Scientist: The target is an Actinomycetes protein containing the endonuclease NucS C-terminal domain.

Target sequence: MKDGVEAHLQALLAEHVQLLGEGYTLIRREYMTAIGPVDLLCRDERGGCVAVEIKRRGEIDGVEQLTRYLELLNRDSVLAPVKGVFAAQQIKPQARTLATDRGIRCLTLDYDKMRGMDNDEYRLF

Starting minibinder: NPLLRRLARLYKRYVSAAAHYGKVLAQMGKLAAEIEAAGGKDEKLIRKFKLKKMEAENLFDRMGRLIPKMQRVIRRLMQ

Structure prediction before any mutation:
Amino acid sequence: MKDGVEAHLQALLAEHVQLLGEGYTLIRREYMTAIGPVDLLCRDERGGCVAVEIKRRGEIDGVEQLTRYLELLNRDSVLAPVKGVFAAQQIKPQARTLATDRGIRCLTLDYDKMRGMDNDEYRLF
Amino acid sequence: NPLLRRLARLYKRYVSAAAHYGKVLAQMGKLAAEIEAAGGKDEKLIRKFKLKKMEAENLFDRMGRLIPKMQRVIRRLMQ
């Protein structure tokens, strides 16, 4: 169950998928697996699948959850190989170490900047 | 001029989405031909097509959201 800020981060990242990388495209939000929905399923610039886990606070349990999704997704010959991105407003050092050790990329999310990307208030006054 | 810079950023996003959309549509066409050649029952090819269709729909919707944003900026520049 995601809180309101996490849900909004997911929506914003889905709308601005280039924040994950140049050339990324969205396949689906809430891509269903046998153990539940992955926050985002995307393609990278080379056409490879990427599963994204989004948190406000990036802790070890979030990395473990993404690891379980990656194990399942990589059994699917249509999707494999699937890479992971662990995206959070803050990523705890232990979670970053664990993610890196498993080949999972970390992405720090700036909620205020992301909200501003959709906002017409950039127009002056 | 901050309005001109915003318009340029929106236009760049639109052009990028349109380029990706065209590429995805071409890939869908190729998959459709492969599905037909395989007798229309190749489950893996059909799943690949469905995934590409999801990508195309997302890109199309993104372009549709960018158009009114650009129009609003253009209207303010014309004031």

Colleague: Every structure and effect here comes from computational prediction, not measurement.

Scientist: The first step changes binder K to L at position 52 and E to D at position 55. Is predicted binding better, worse or the same?

Colleague: Far worse, so the starting design stays the parent. Binder E55, on helix 2, hydrogen-bonds to target T25, lies against I27 and forms a salt bridge with R43, while binder K52 sits near that same positive arginine. The variant cannot be placed reliably. Aspartate may be too short to do glutamate's job, but the two substitutions are not separated.

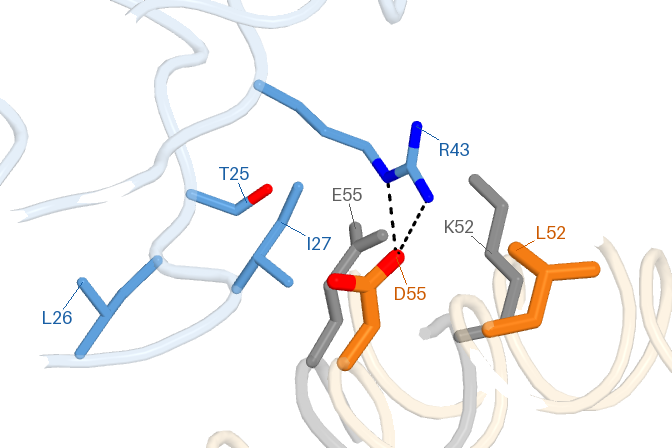
E to D at position 55 and K to L at position 52, with old side chains gray, new ones orange, and target T25, L26, I27 and R43 blue. These views use one predicted model apiece and draw its polar contacts as dashes; the discussion ignores those that don't recur across predictions.

Scientist: With R to E at position 47 and L to I at position 59, does the binder lose predicted affinity?

Colleague: Yes, it does. Binder R47 pairs with target D76, whereas glutamate keeps the contact with target V78 but puts two negative charges together. Repulsion is the likely cause, although position 59 may contribute, even with no stable target contact before or after.

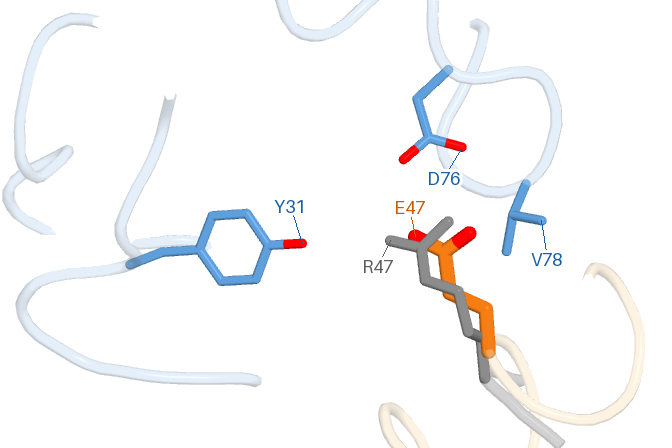
R to E at position 47, with target Y31, D76 and V78.

Scientist: Is N to A at position 58 neutral for predicted binding?

Colleague: No, it is very detrimental. Binder N58 rests against target L26 and hydrogen-bonds to the backbone of L26 and I27. With alanine, no dependable binding pose emerges. A methyl group cannot make those bonds, which suggests they help anchor helix 2 to this target strand.

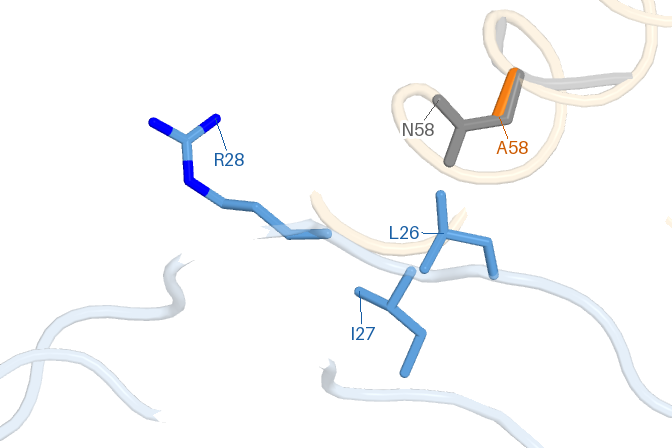
N to A at position 58, overlaid on the parent's pose beside target L26, I27 and R28.

Scientist: With P to R at position 2, is the binder expected to hold on as well as before?

Colleague: Yes, about as well, and the parent stays. Binder P2 only grazes target L124, and arginine finds no lasting partner. Elsewhere, binder R13 gains salt bridges to target E15 and D118, without evident benefit.

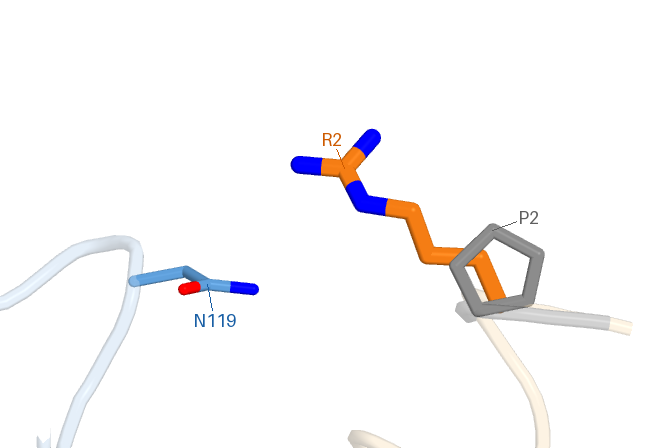
P to R at position 2 near target N119, with the old binder overlaid on the new pose.

Scientist: How does K to D at position 52 compare with the parent?

Colleague: It is predicted to bind better and becomes the new parent. Binder K52 holds a positive charge near target R43, and aspartate turns that likely repulsion into a salt bridge. Binder E55 also shifts its packing from target I27 and R43 to T25. Matching the arginine's charge is the simplest explanation for the gain.

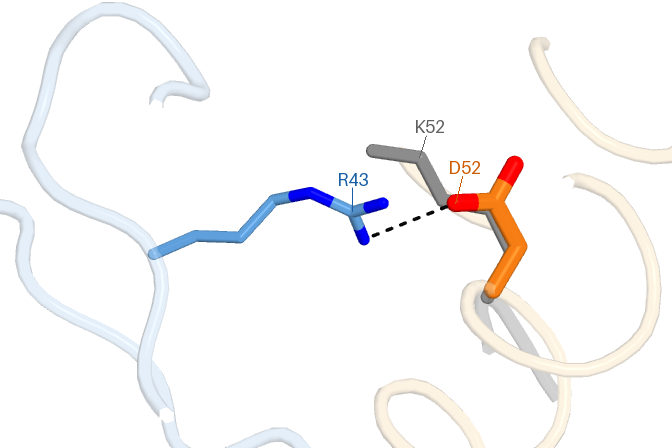
K to D at position 52, with target R43.

Scientist: Does L to H at position 51 cost affinity?

Colleague: Yes, the predicted loss is large. Binder L51 sits against target L79 in this parent, and against I27 in the starting design. The histidine variant has no trustworthy pose, so I can only infer that a polar ring suits this hydrophobic patch poorly.

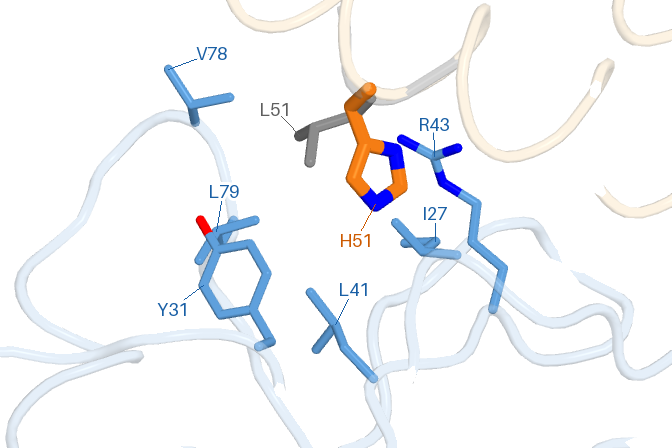
L to H at position 51, overlaid on the parent's pose among target I27, L41, V78 and L79.

Scientist: Are R to L at position 6 and R to M at position 76 neutral together?

Colleague: Yes, they are predicted to be neutral, and neither is kept. Binder position 6 trades contact with target R123 for contact with E121, while binder position 76 has no consistent partner either way. Neither arginine appears essential.

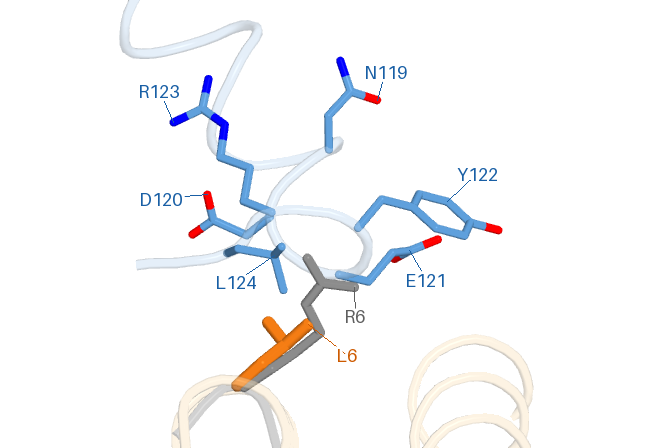
R to L at position 6, with target residues N119 through L124.

Scientist: Does the binder hold on as well with N to W at position 58?

Colleague: No, its predicted hold is weaker. Tryptophan lies against target A14, E15 and L26 but gives up the hydrogen bonds to the L26 and I27 backbone. Other contacts rearrange too: binder K44 loses its hydrogen bond to target S77, while binder R13 gains one to the target M117 backbone. Added bulk seems a poor replacement for bonding to the strand.

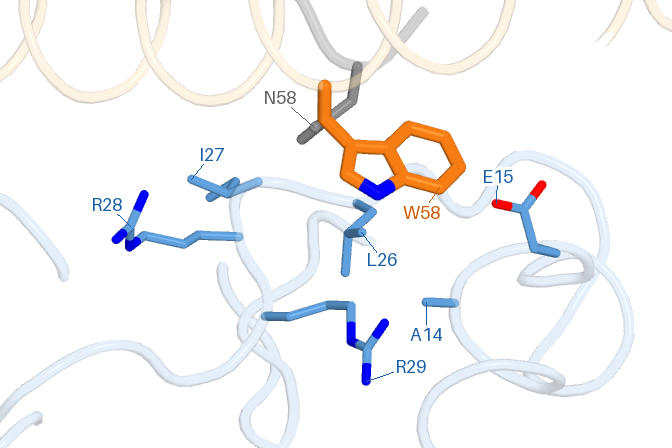
N to W at position 58, with target A14, E15, L26 and I27.

Scientist: Is P to E at position 2 better, worse or the same?

Colleague: About the same in predicted binding, so proline stays. Its faint contact with target L124 disappears, and glutamate makes no stable replacement. With either charge tolerated, this end of helix 1 seems to contribute little.

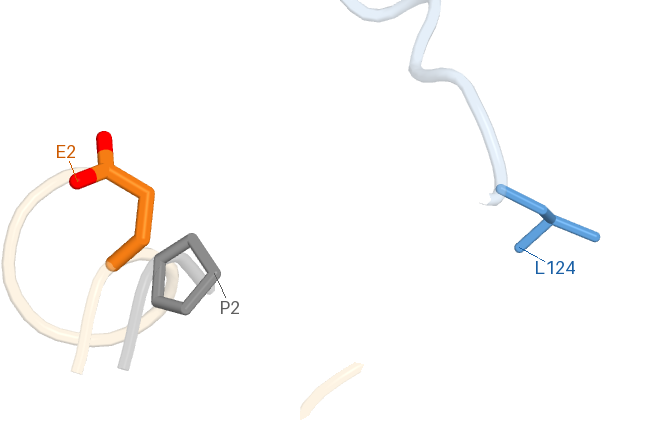
P to E at position 2, with target L124.

Scientist: Does the variant with L to K at position 51 lose affinity?

Colleague: Yes, predicted affinity falls sharply. Leucine nestles against target L79, while the lysine variant cannot be positioned with confidence. Burying a charge among hydrophobic side chains is costly, and together with histidine this points to a need for a nonpolar residue here.

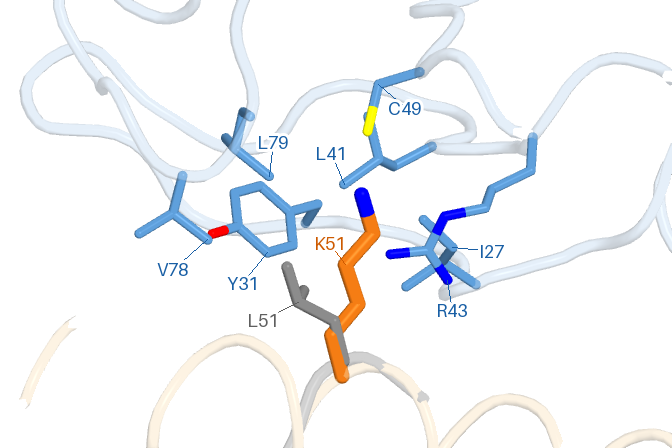
L to K at position 51, overlaid on the parent's pose among target I27, L41, R43 and L79.

Scientist: Is K to F at position 69 a neutral substitution?

Colleague: Yes, in the prediction, and it is not carried forward. Binder K69 has no persistent target contact in this parent. Phenylalanine reaches target E121 and Y122, so an added contact does not necessarily improve a design.

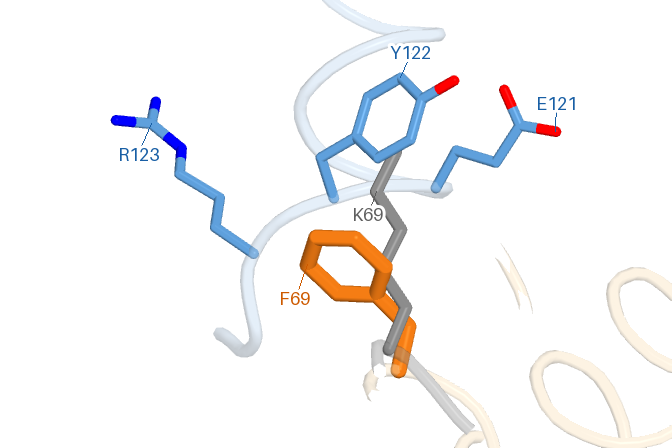
K to F at position 69, with target E121, Y122 and R123.

Scientist: With R to H at position 9, does the binder keep its hold?

Colleague: Yes, it is expected to hold about as well, and the parent is unchanged. Neither side chain engages the target consistently, so there is probably little to lose at this helix 1 position.

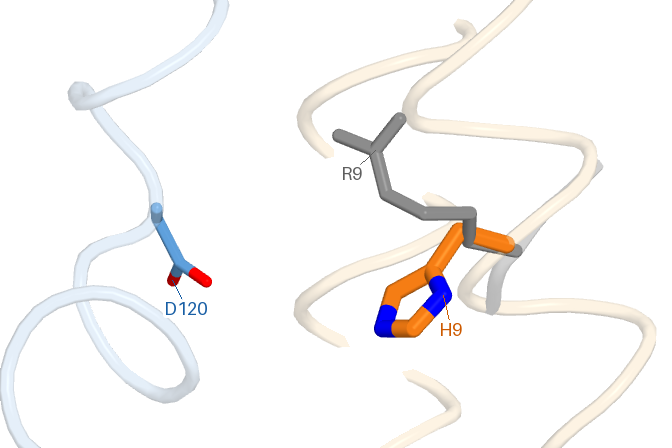
R to H at position 9, with target D120.

Scientist: Where does L to S at position 59 rank against the parent?

Colleague: Its predicted binding is worse. Binder L59 only brushes target T25, and serine makes no stable contact. Binder H20, K44 and E55 lose contacts with target G23, S77 and T25, respectively, while binder L3 gains one with target F125 and binder R62 pairs with target E15. Leucine's own contact hardly explains the drop. It may support the binder's fold, since serine is less hydrophobic and favors helices less.

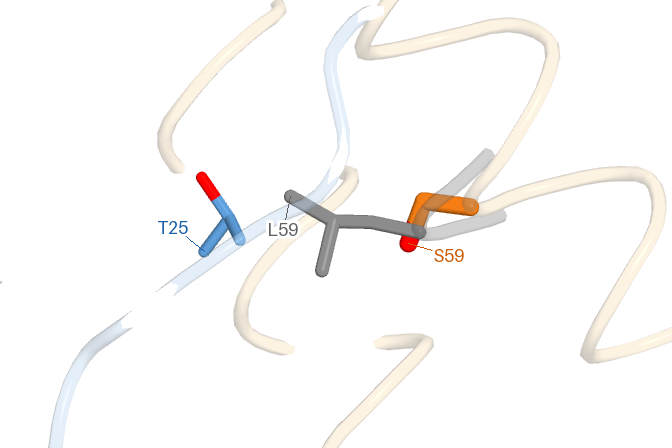
L to S at position 59, with target T25.

Scientist: Is any affinity lost with R to V at position 76?

Colleague: No, predicted affinity is preserved, though the substitution is not kept. Near the end of helix 2, neither residue maintains contact with the target, in keeping with the earlier tolerance of methionine.

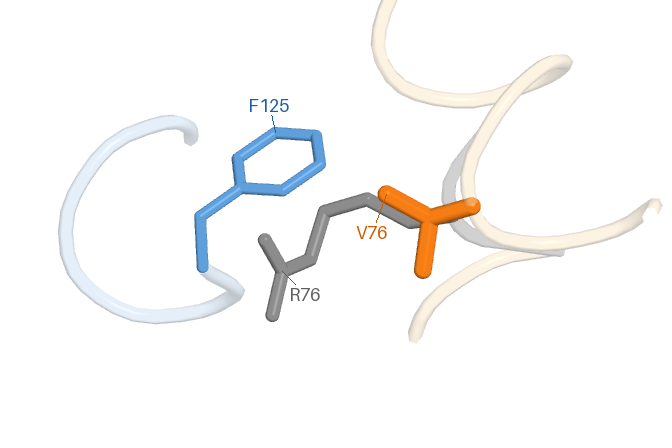
R to V at position 76, with target F125.

Scientist: Is L to I at position 3 neutral as far as binding goes?

Colleague: Yes, it is computed to be neutral, and leucine stays. The swap moves a side-chain branch while keeping size and hydrophobicity, and neither residue has a regular partner on the target.

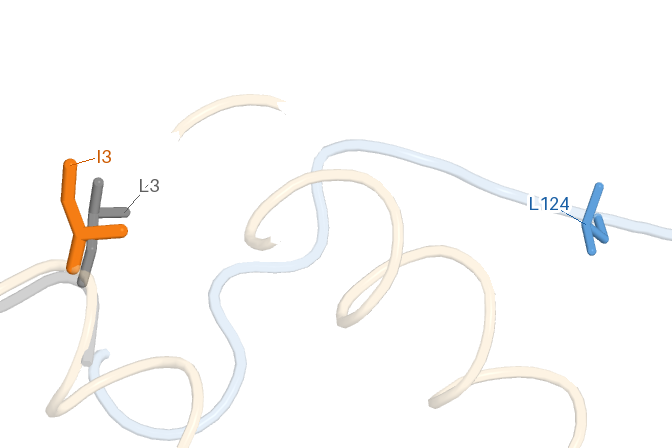
L to I at position 3, with target L124.

Scientist: This step combines K to M at position 48 with N to S at position 58. Does the binder still hold on as well?

Colleague: Yes, it is predicted to hold even better, and both substitutions enter the parent. Binder K48 scarcely reaches target V78, whereas methionine settles against it, a suitable nonpolar pairing. Binder S58 still touches target L26 and hydrogen-bonds to the I27 backbone, though the bond to L26 is gone. That retained bond may explain why serine is accommodated where alanine and tryptophan are not.

Nearby, binder L51 gains contact with target I27 and binder M54 with target Y31. Binder K44 now rests on target S77 without a hydrogen bond and leaves V78. Neither substitution can take the credit alone.

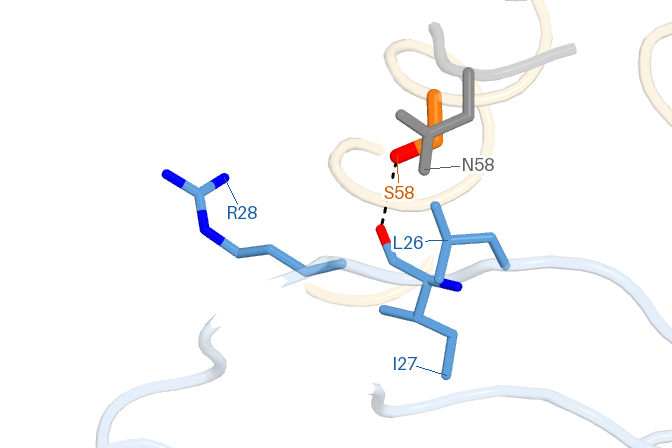
N to S at position 58, with target L26, I27 and R28.

Scientist: Is R to L at position 62 better, worse or the same as that parent?

Colleague: Better in predicted binding, so it is carried forward. Binder R62 hydrogen-bonds to target Q18 and the E15 backbone, while leucine only skims E15. Meanwhile, binder K69 gains a salt bridge to target E15. Removing the arginine may let that lysine approach, or leucine may steady the helix, but the contacts do not settle why giving up hydrogen bonds helps.

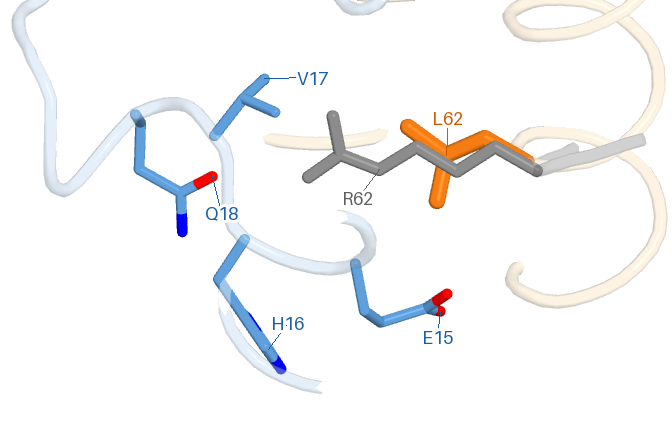
R to L at position 62, with target E15, H16, V17 and Q18.

Scientist: Does R to M at position 6 reduce affinity?

Colleague: No, modelled affinity is about the same, and arginine stays. Its salt bridge with target D120 gives way to methionine lying against target E121. As the earlier leucine variant suggests, this position does not seem to need a positive charge.

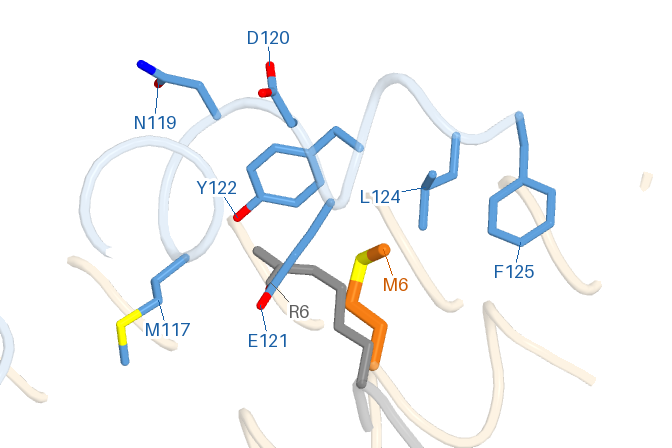
R to M at position 6, with target D120, E121, Y122 and L124.

Scientist: Which design is best overall?

Colleague: It carries K to M at position 48, K to D at position 52, N to S at position 58 and R to L at position 62. It is predicted to bind far better than the start, with a confidently modelled interface.

Final sequence: NPLLRRLARLYKRYVSAAAHYGKVLAQMGKLAAEIEAAGGKDEKLIRMFKLDKMEAESLFDLMGRLIPKMQRVIRRLMQ

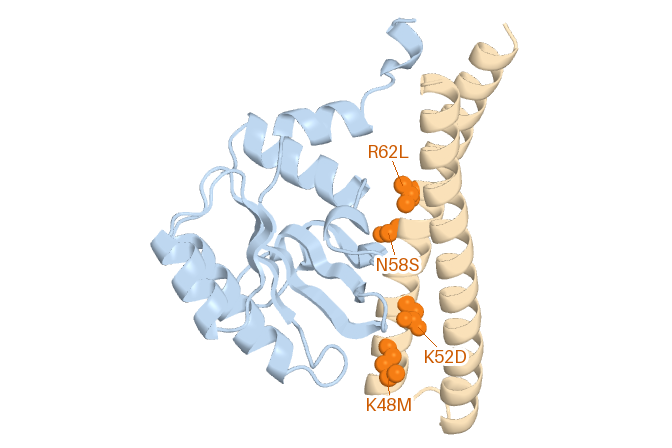
The whole final complex, with the target pale blue, the binder pale orange and side chains that differ from the start as orange spheres.

Scientist: What does this target want from a binder?

Colleague: The predictions favor a helix laid against the target strand from T25 to R28. Binder position 51 wants a nonpolar side chain such as leucine against target I27 and L79, flanked by binder M48 on target V78 and binder M54 on target I27, R28 and Y31. Position 58 suits a compact polar residue that can bond to the strand's backbone.

Around that core, they favor complementary charges: binder D52 and E55 facing target R43, and binder R47 facing target D76, though the evidence at 47 and 55 comes from paired substitutions. Leucine is favored at binder positions 59 and 62, with binder R13, R65 and K69 pairing with target E15. The substitutions tried at binder positions 2, 3, 6, 9, 69 and 76 matter little.

The predictions argue against a polar or charged residue at binder position 51, losing the backbone bonding at 58 entirely, serine at 59, and like charges beside target R43 or D76.